# Tuning a minibinder against MOCS2A

The target was MOCS2A from Neoheterodontei.

Target sequence: MGELVKITVLFFAKSRELVGNKSSELEVKSDVRPTDLLQSIISKHNSLQILSGSLLLSINEDYVDINSEEIVSLKSGDTVAVIPPISGG

Starting binder sequence: QHSSDEEALMIRQFKFARRLYRKAEEKVAKADGDPKKRKKLEKILETLKENLAYEFRELADYLKENEEQQ

The predicted pose of the binder on its target:
Amino acid sequence: MGELVKITVLFFAKSRELVGNKSSELEVKSDVRPTDLLQSIISKHNSLQILSGSLLLSINEDYVDINSEEIVSLKSGDTVAVIPPISGG
Amino acid sequence: QHSSDEEALMIRQFKFARRLYRKAEEKVAKADGDPKKRKKLEKILETLKENLAYEFRELADYLKENEEQQ
């Protein structure tokens, strides 16, 4: 369904540096694909676009495969984390 | 500025990173018998371990700077 829920997005490492904050609040649809969730986060925080192909995502302390086609279910109060990978140095 | 709110936020980031890492460790342990799945999870675990180390360092540096300003 298209219900909106309010989540807290935590930014780590380079993503925190690019956003300029440790966290942000975002309203998203409760049932989304991981890639749609990531795009919603980038839409609010455009500076993350340079990392968009490299980010690890988590929901409530569980990592999420961005390339999964499976719908994830979010609830108001859920926490999502954005973590850049360590490779590429 | 150096409010108790800032320290609390940094501690929360650290605790979240720690739990995320620990849950990933559990997933690696459960991937016994599937080498490709285990290898993928181990790469993710390495990223999460480095992220946890980063958050620990950020908190430690913050606390050190606050002591020097006292």

All structures, and all judgments of whether a replacement strengthened, weakened or preserved binding, were computed rather than measured.

## Step 1: F16T

Phe16, in the binder's first helix, lay against target residues Leu10, Phe12, Glu61, Thr79 and Ala81. The binder bearing F16T was predicted to engage the target less tightly than the starting design, which was retained. Of those partners, threonine reached only Leu10 and Phe12, suggesting that it was too small to cover this largely nonpolar patch.

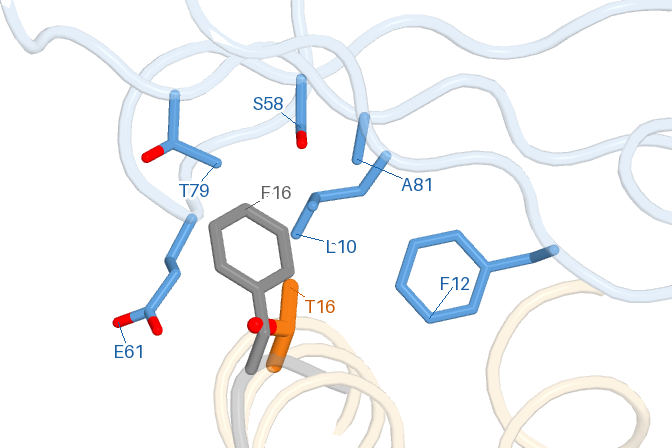
F16T, with the old side chain in gray, the new one in orange, and target residues including Leu10, Phe12 and Glu61 in blue. Here and below, any dashes link polar atoms that lie close in one sampled model; the text follows the consensus of the predictions, so the two can differ.

## Step 2: Q13A

Gln13, in the binder's first helix, hydrogen-bonded to the backbone of target Phe11 and touched Phe12 and Lys22. When Q13A was introduced, predicted binding weakened, so glutamine stayed. Alanine only grazed target Phe12 and Arg16. Its methyl group cannot form a hydrogen bond and fills less space, which probably explained the loss.

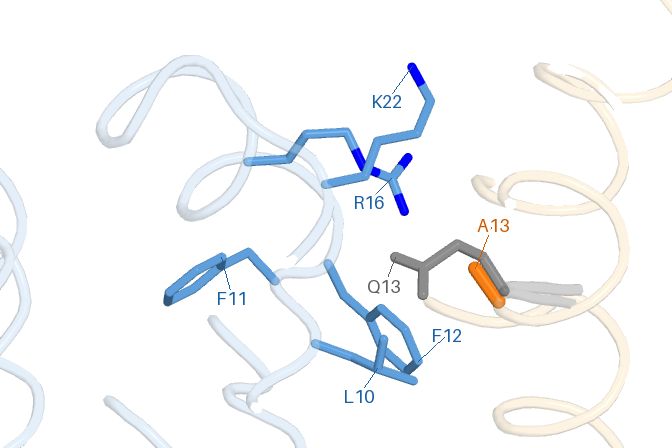
Q13A beside target Phe11, Phe12, Arg16 and Lys22.

## Step 3: T47I

Thr47, in the binder's second helix, lightly brushed target Leu56, Ile83 and Pro84. Once T47I was made, the binder was expected to grip about as tightly as before, and the replacement was not kept. Isoleucine settled against target Leu56, a chemically suitable partner, but the contact apparently added little.

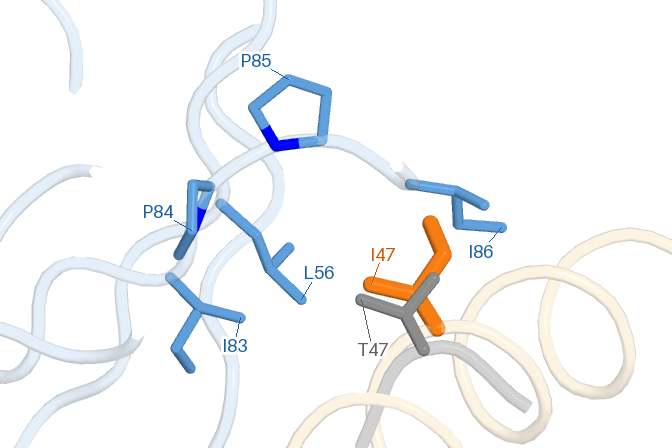
T47I with target Leu56, Ile83 and Pro84.

## Step 4: L48R

Leu48, in the binder's second helix, rested against target Leu56. With L48R, the modelled complex seemed far more loosely bound, and leucine was retained. The variant could not be placed reliably on the target, so its contacts were unknown. A long, charged side chain was plausibly hard to accommodate where two leucines had met.

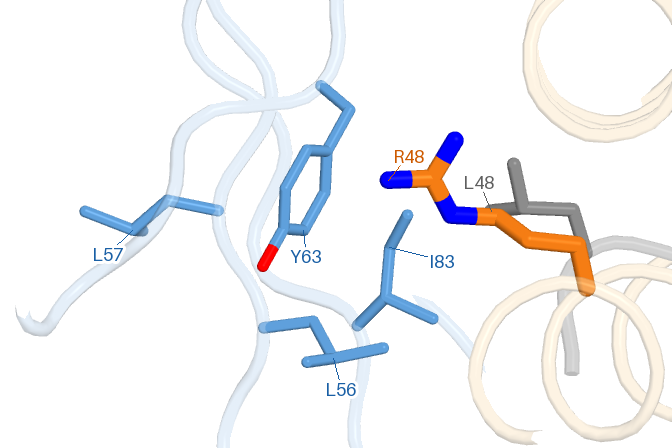
L48R with target Leu56, Leu57, Tyr63 and Ile83.

## Step 5: F16H

This replacement put a smaller, more polar ring in place of binder Phe16, which spanned target Leu10, Phe12, Glu61, Thr79 and Ala81. By prediction, the F16H variant probably bound worse, and it was set aside. Histidine kept most of those neighbors and hydrogen-bonded to target Ser58, but lost Thr79. The new bond evidently did not make up for the reduced nonpolar surface.

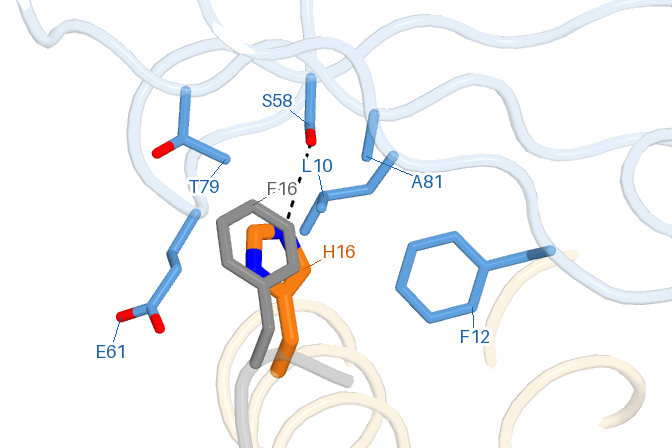
F16H among target Leu10, Phe12, Ser58, Glu61, Thr79 and Ala81.

## Step 6: M10W and A17Y

In the binder's first helix, Met10 made only glancing contact with target Lys22, as did Ala17 with target Phe12. Compared with the best design so far, M10W and A17Y together were predicted to reduce affinity, and neither was kept.

Trp10 leaned on target Arg16 and Lys22, and Tyr17 on target Phe12 and Ile83. Although further contacts formed elsewhere, binder Lys27 and Leu41 lost their packing against target Tyr63, and binder Leu48 left target Leu56. The added bulk may have changed how the helices sat, but the effects of the two replacements could not be separated.

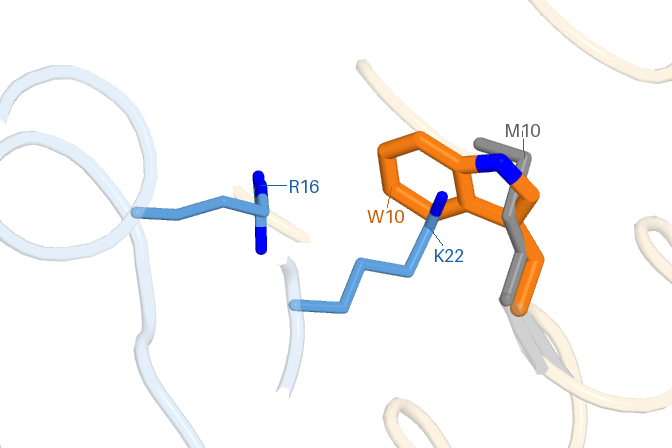
M10W beside target Arg16 and Lys22.

## Step 7: R19P and N51E

Binder Arg19, in the first helix, formed a salt bridge with target Glu61, while binder Asn51, in the second, touched target Phe12 and Ile83. The binder bearing R19P and N51E was predicted to engage the target far less tightly, and both were discarded.

The binder shifted on the target. Pro19 still touched target Glu61 but could not pair with its charge. Glu51 gained a salt bridge to target Arg16 and a hydrogen bond to the backbone of target Ala13, while binder Glu6 and Lys23 lost their salt bridges to target Lys22 and Glu61, respectively. Proline tends to distort helices, and burying a carboxylate is costly, so either replacement could have been responsible.

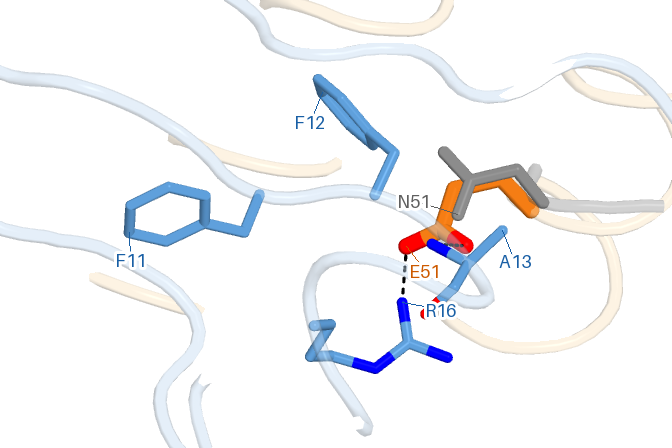
N51E near target Phe12, Ala13 and Arg16, with the old binder laid onto the new pose.

## Step 8: I44Q and E55M

In the binder's second helix, Ile44 lay against target Tyr63, and Glu55 touched target Phe12 and formed a salt bridge with target Arg16. When I44Q and E55M were introduced, predicted binding weakened sharply, leaving the starting design in place. No dependable arrangement of the complex emerged to explain why. Making a nonpolar contact polar and removing a charge partner could each have contributed.

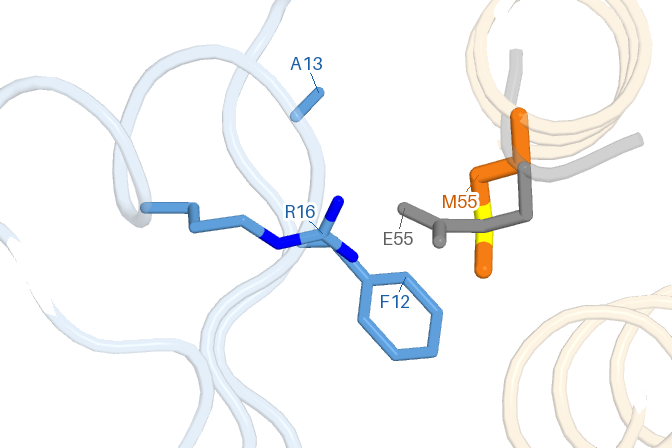
E55M with target Phe12, Ala13 and Arg16.

## Step 9: F16Y

This replacement added a hydroxyl group to binder Phe16, whose ring contacted target Leu10, Phe12, Glu61, Thr79 and Ala81. Once F16Y was made, the binder was expected to grip more tightly, and it became the best design so far.

Tyrosine preserved those contacts, reached target Asn60, and hydrogen-bonded to target Ser58 and the backbone of Glu61. Nearby, binder Arg12 gained contact with target Leu10 and a hydrogen bond to Ser23, although some packing around target Tyr63 was lost, as was the salt bridge from binder Lys23 to target Glu61. Unlike histidine, tyrosine apparently satisfied the site's polar groups without sacrificing nonpolar coverage.

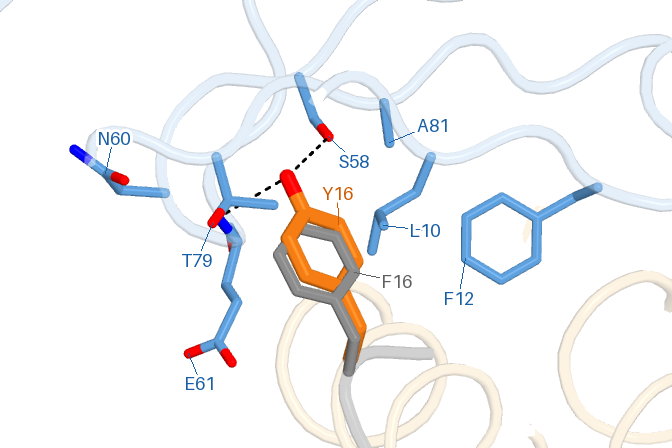
F16Y among target Leu10, Phe12, Ser58, Asn60 and Glu61.

## Step 10: K23R

In the design now carrying Tyr16, Lys23 of the first helix touched target Glu61 and Asp62 and hydrogen-bonded to the backbone of Asn60. With K23R, the modelled complex seemed about as tightly bound, so lysine stayed. Arginine reproduced the same contacts, suggesting that either long, positive side chain suited this acidic stretch.

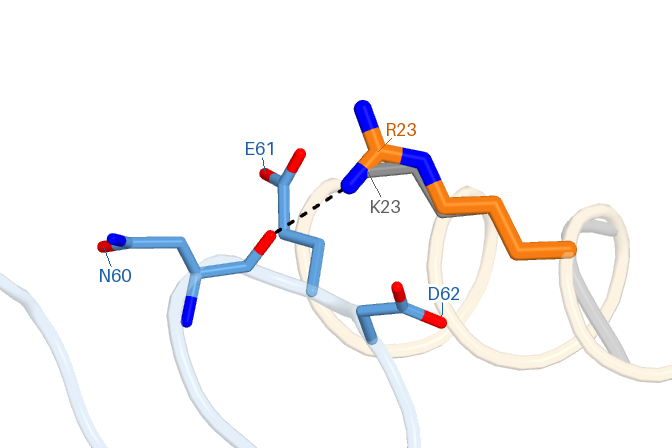
K23R beside target Asn60, Glu61 and Asp62.

## Step 11: K23N

Binder Lys23, still facing target Asn60, Glu61 and Asp62, was next replaced by a short, neutral residue. The K23N variant probably bound about equally well, according to the prediction, and was not adopted. Asparagine traded lysine's contacts for a hydrogen bond to the backbone of target Glu61. Positive charge therefore appeared dispensable here.

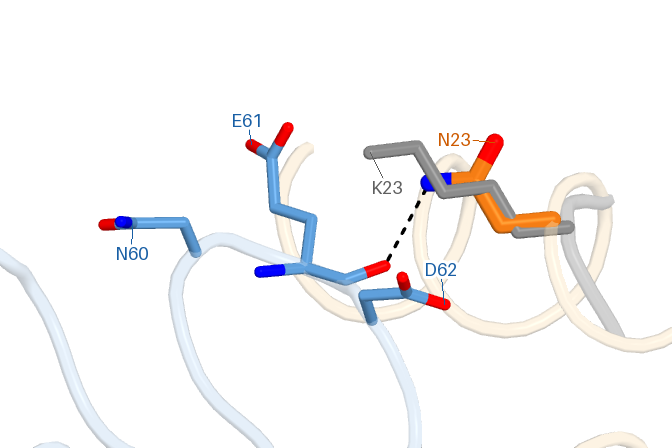
K23N beside target Asn60, Glu61 and Asp62.

## Step 12: Y16Q

Binder Tyr16 covered the patch around target Leu10 and Phe12 and hydrogen-bonded to Ser58 and the Glu61 backbone. Compared with the best design so far, Y16Q was predicted to reduce affinity greatly, and tyrosine was retained. Glutamine touched only target Leu10, Phe12 and Glu61 and made neither hydrogen bond. The rigid ring was probably needed both to fill the site and to position a polar group within it.

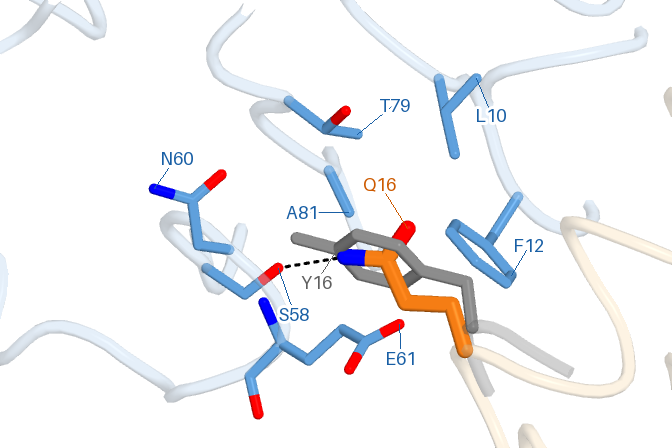
Y16Q among target Leu10, Phe12, Ser58, Glu61, Thr79 and Ala81.

## Step 13: K27Q

Lys27, in the binder's first helix, formed a salt bridge with target Asp62 and a hydrogen bond to the backbone of Tyr63. The binder bearing K27Q was predicted to engage the target about as tightly as the best design so far, which remained unchanged. Glutamine made no lasting contact with the target, but binder Lys23 took up a salt bridge with Asp62, perhaps compensating.

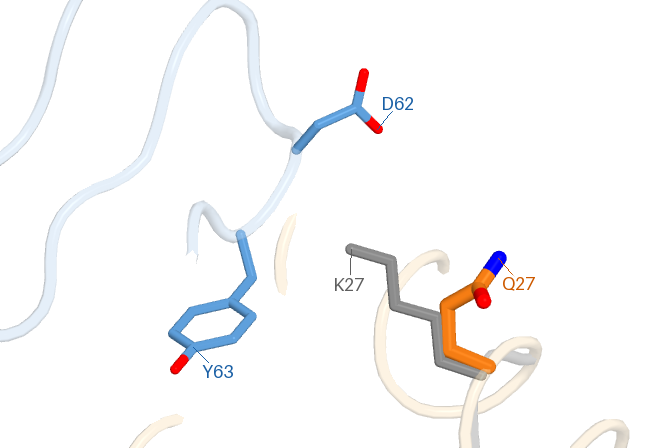
K27Q near target Asp62 and Tyr63.

## Step 14: R19A

Binder Arg19 lay along target Glu61 and paired with its charge. When R19A was introduced, predicted binding stayed about the same, and the replacement was not carried forward. Alanine still touched Glu61, so the salt bridge seemed to contribute little. This suggested that the loss in step 7 owed more to proline, to N51E or to both than to the removal of arginine.

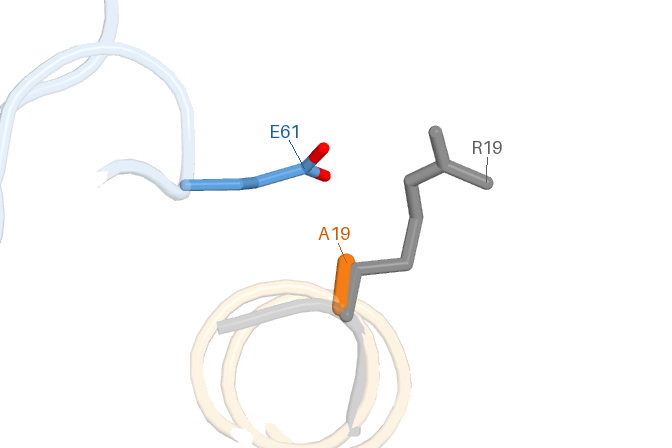
R19A beside target Glu61.

## Step 15: Q13H and K27L

Binder Gln13 touched target Phe12 and Lys22 and now hydrogen-bonded to the backbones of both Phe11 and Lys22. Farther along the helix, binder Lys27 held target Asp62 and the backbone of Tyr63. Once Q13H and K27L were made, the binder was expected to grip more tightly, and both joined F16Y in the best design so far.

His13 kept glutamine's hydrogen bonds and contacts while also reaching target Leu10. Leu27 exchanged lysine's polar interactions for nonpolar contact with target Tyr63, and binder Lys23 paired with target Asp62, giving up its bond to Asn60. Binder Tyr16 and Leu48 also gained packing against target Ser58 and Ile83, respectively. A closer fit with the bonds at position 13 intact may have explained the gain, but neither replacement was tested alone.

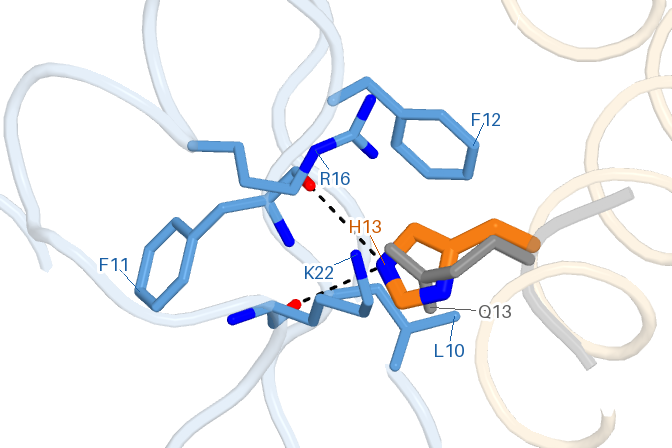
Q13H among target Leu10, Phe11, Phe12 and Lys22.

## Step 16: Y16A

Binder Tyr16 now sat among target Leu10, Phe12, Ser58, Asn60, Glu61, Thr79 and Ala81, with its hydrogen bonds in place. With Y16A, the modelled complex seemed far more loosely bound, so tyrosine stayed. Alanine reached only target Phe12, and binder Leu9 and Arg12 lost contacts too. Binder Ala17 and Leu20 came against Phe12, but apparently could not substitute for the missing ring.

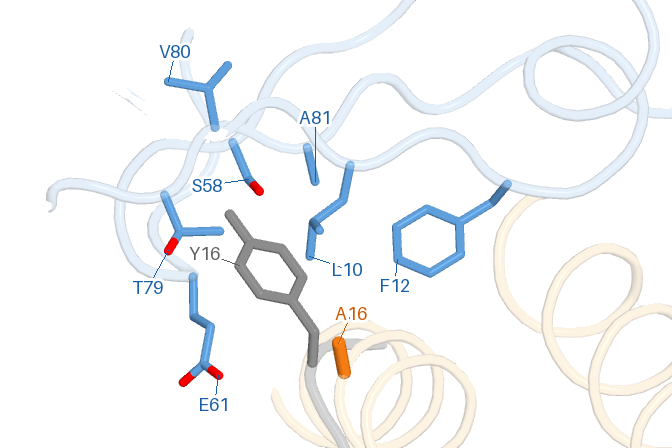
Y16A among target Leu10, Phe12, Ser58, Glu61, Thr79 and Ala81.

## Step 17: M10Y

Binder Met10 only skimmed target Lys22. The computed result was that the M10Y variant probably bound about equally well, and methionine was retained. Tyrosine made fuller contact with Lys22, while binder Leu48 lost contact with target Ile83. These changes may have offset each other, or both may have mattered little.

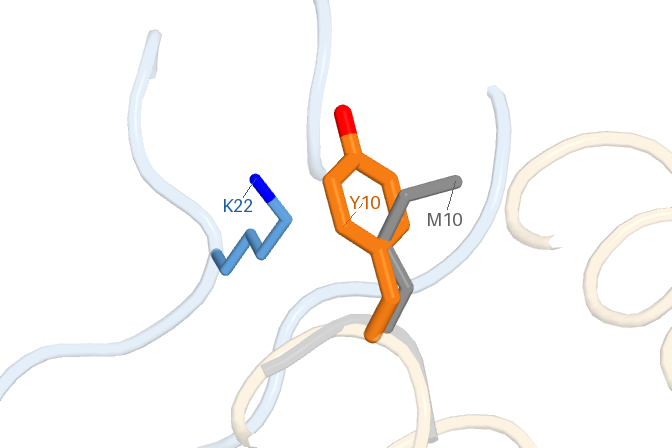
M10Y beside target Lys22.

## Step 18: A24Q and T47I

Binder Ala24, in the first helix, had no persistent partner on the target, while binder Thr47 now rested against target Leu56 and Pro85. Compared with the best design so far, A24Q and T47I together were predicted to leave affinity roughly unchanged, and neither was kept.

Gln24 just brushed target Tyr63, and Ile47 kept threonine's partners. Elsewhere, binder Lys23 and Tyr54 gained contacts while Leu27 and Leu48 lost theirs. As in step 3, there was no sign that a more hydrophobic residue at position 47 helped.

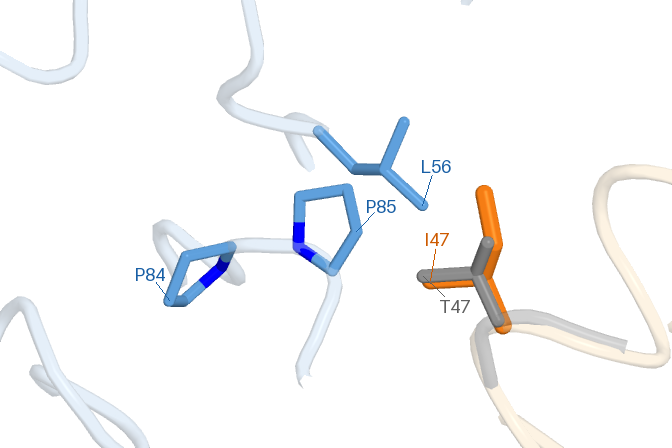
T47I with target Leu56, Pro84 and Pro85.

## The resulting design

The best design overall came from step 15 and carried Q13H, F16Y and K27L. It was predicted to bind far better than the starting design, and its interface was modelled with confidence.

Final binder sequence: QHSSDEEALMIRHFKYARRLYRKAEELVAKADGDPKKRKKLEKILETLKENLAYEFRELADYLKENEEQQ

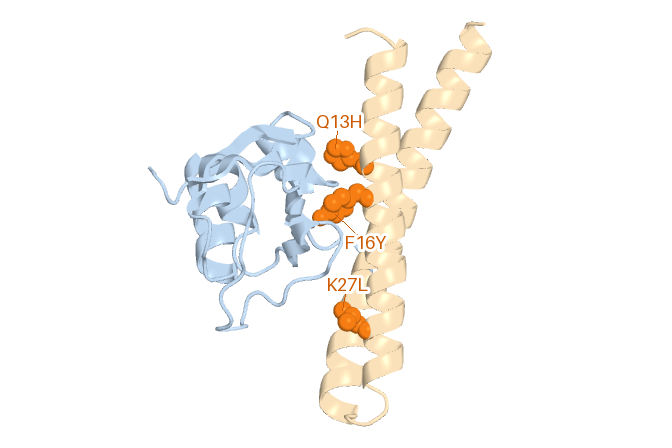
The whole final complex, with the target in pale blue, the binder in pale orange and the side chains that differ from the start as orange spheres.

## What MOCS2A asked of a binder

The predictions most clearly favored tyrosine at binder position 16, where its ring covered target Leu10, Phe12, Thr79 and Ala81 while it hydrogen-bonded to Ser58 and the Glu61 backbone. At position 13 they favored a side chain able to bond to the target backbone at Phe11 while lying against Phe12 and Lys22. Histidine there, together with Leu27 against target Tyr63, was the best combination tried.

Binder Leu20, Leu41, Ile44 and Leu48 supplied further nonpolar contact around target Tyr63, Leu56 and Ile83. Of these, only Leu48 was replaced alone, and leucine was strongly preferred to arginine. Support for keeping binder Ile44, Asn51 and Glu55 came only from paired replacements. By contrast, the positive charges at binder positions 19, 23 and 27 could each be removed with little predicted effect, and Tyr10 or Ile47 brought no clear gain.

The changes to avoid, as predicted, were a smaller residue at binder position 16, alanine at 13 and arginine at 48. Less certainly, the predictions also argued against proline within the first helix and against large aromatic residues at positions 10 and 17 together.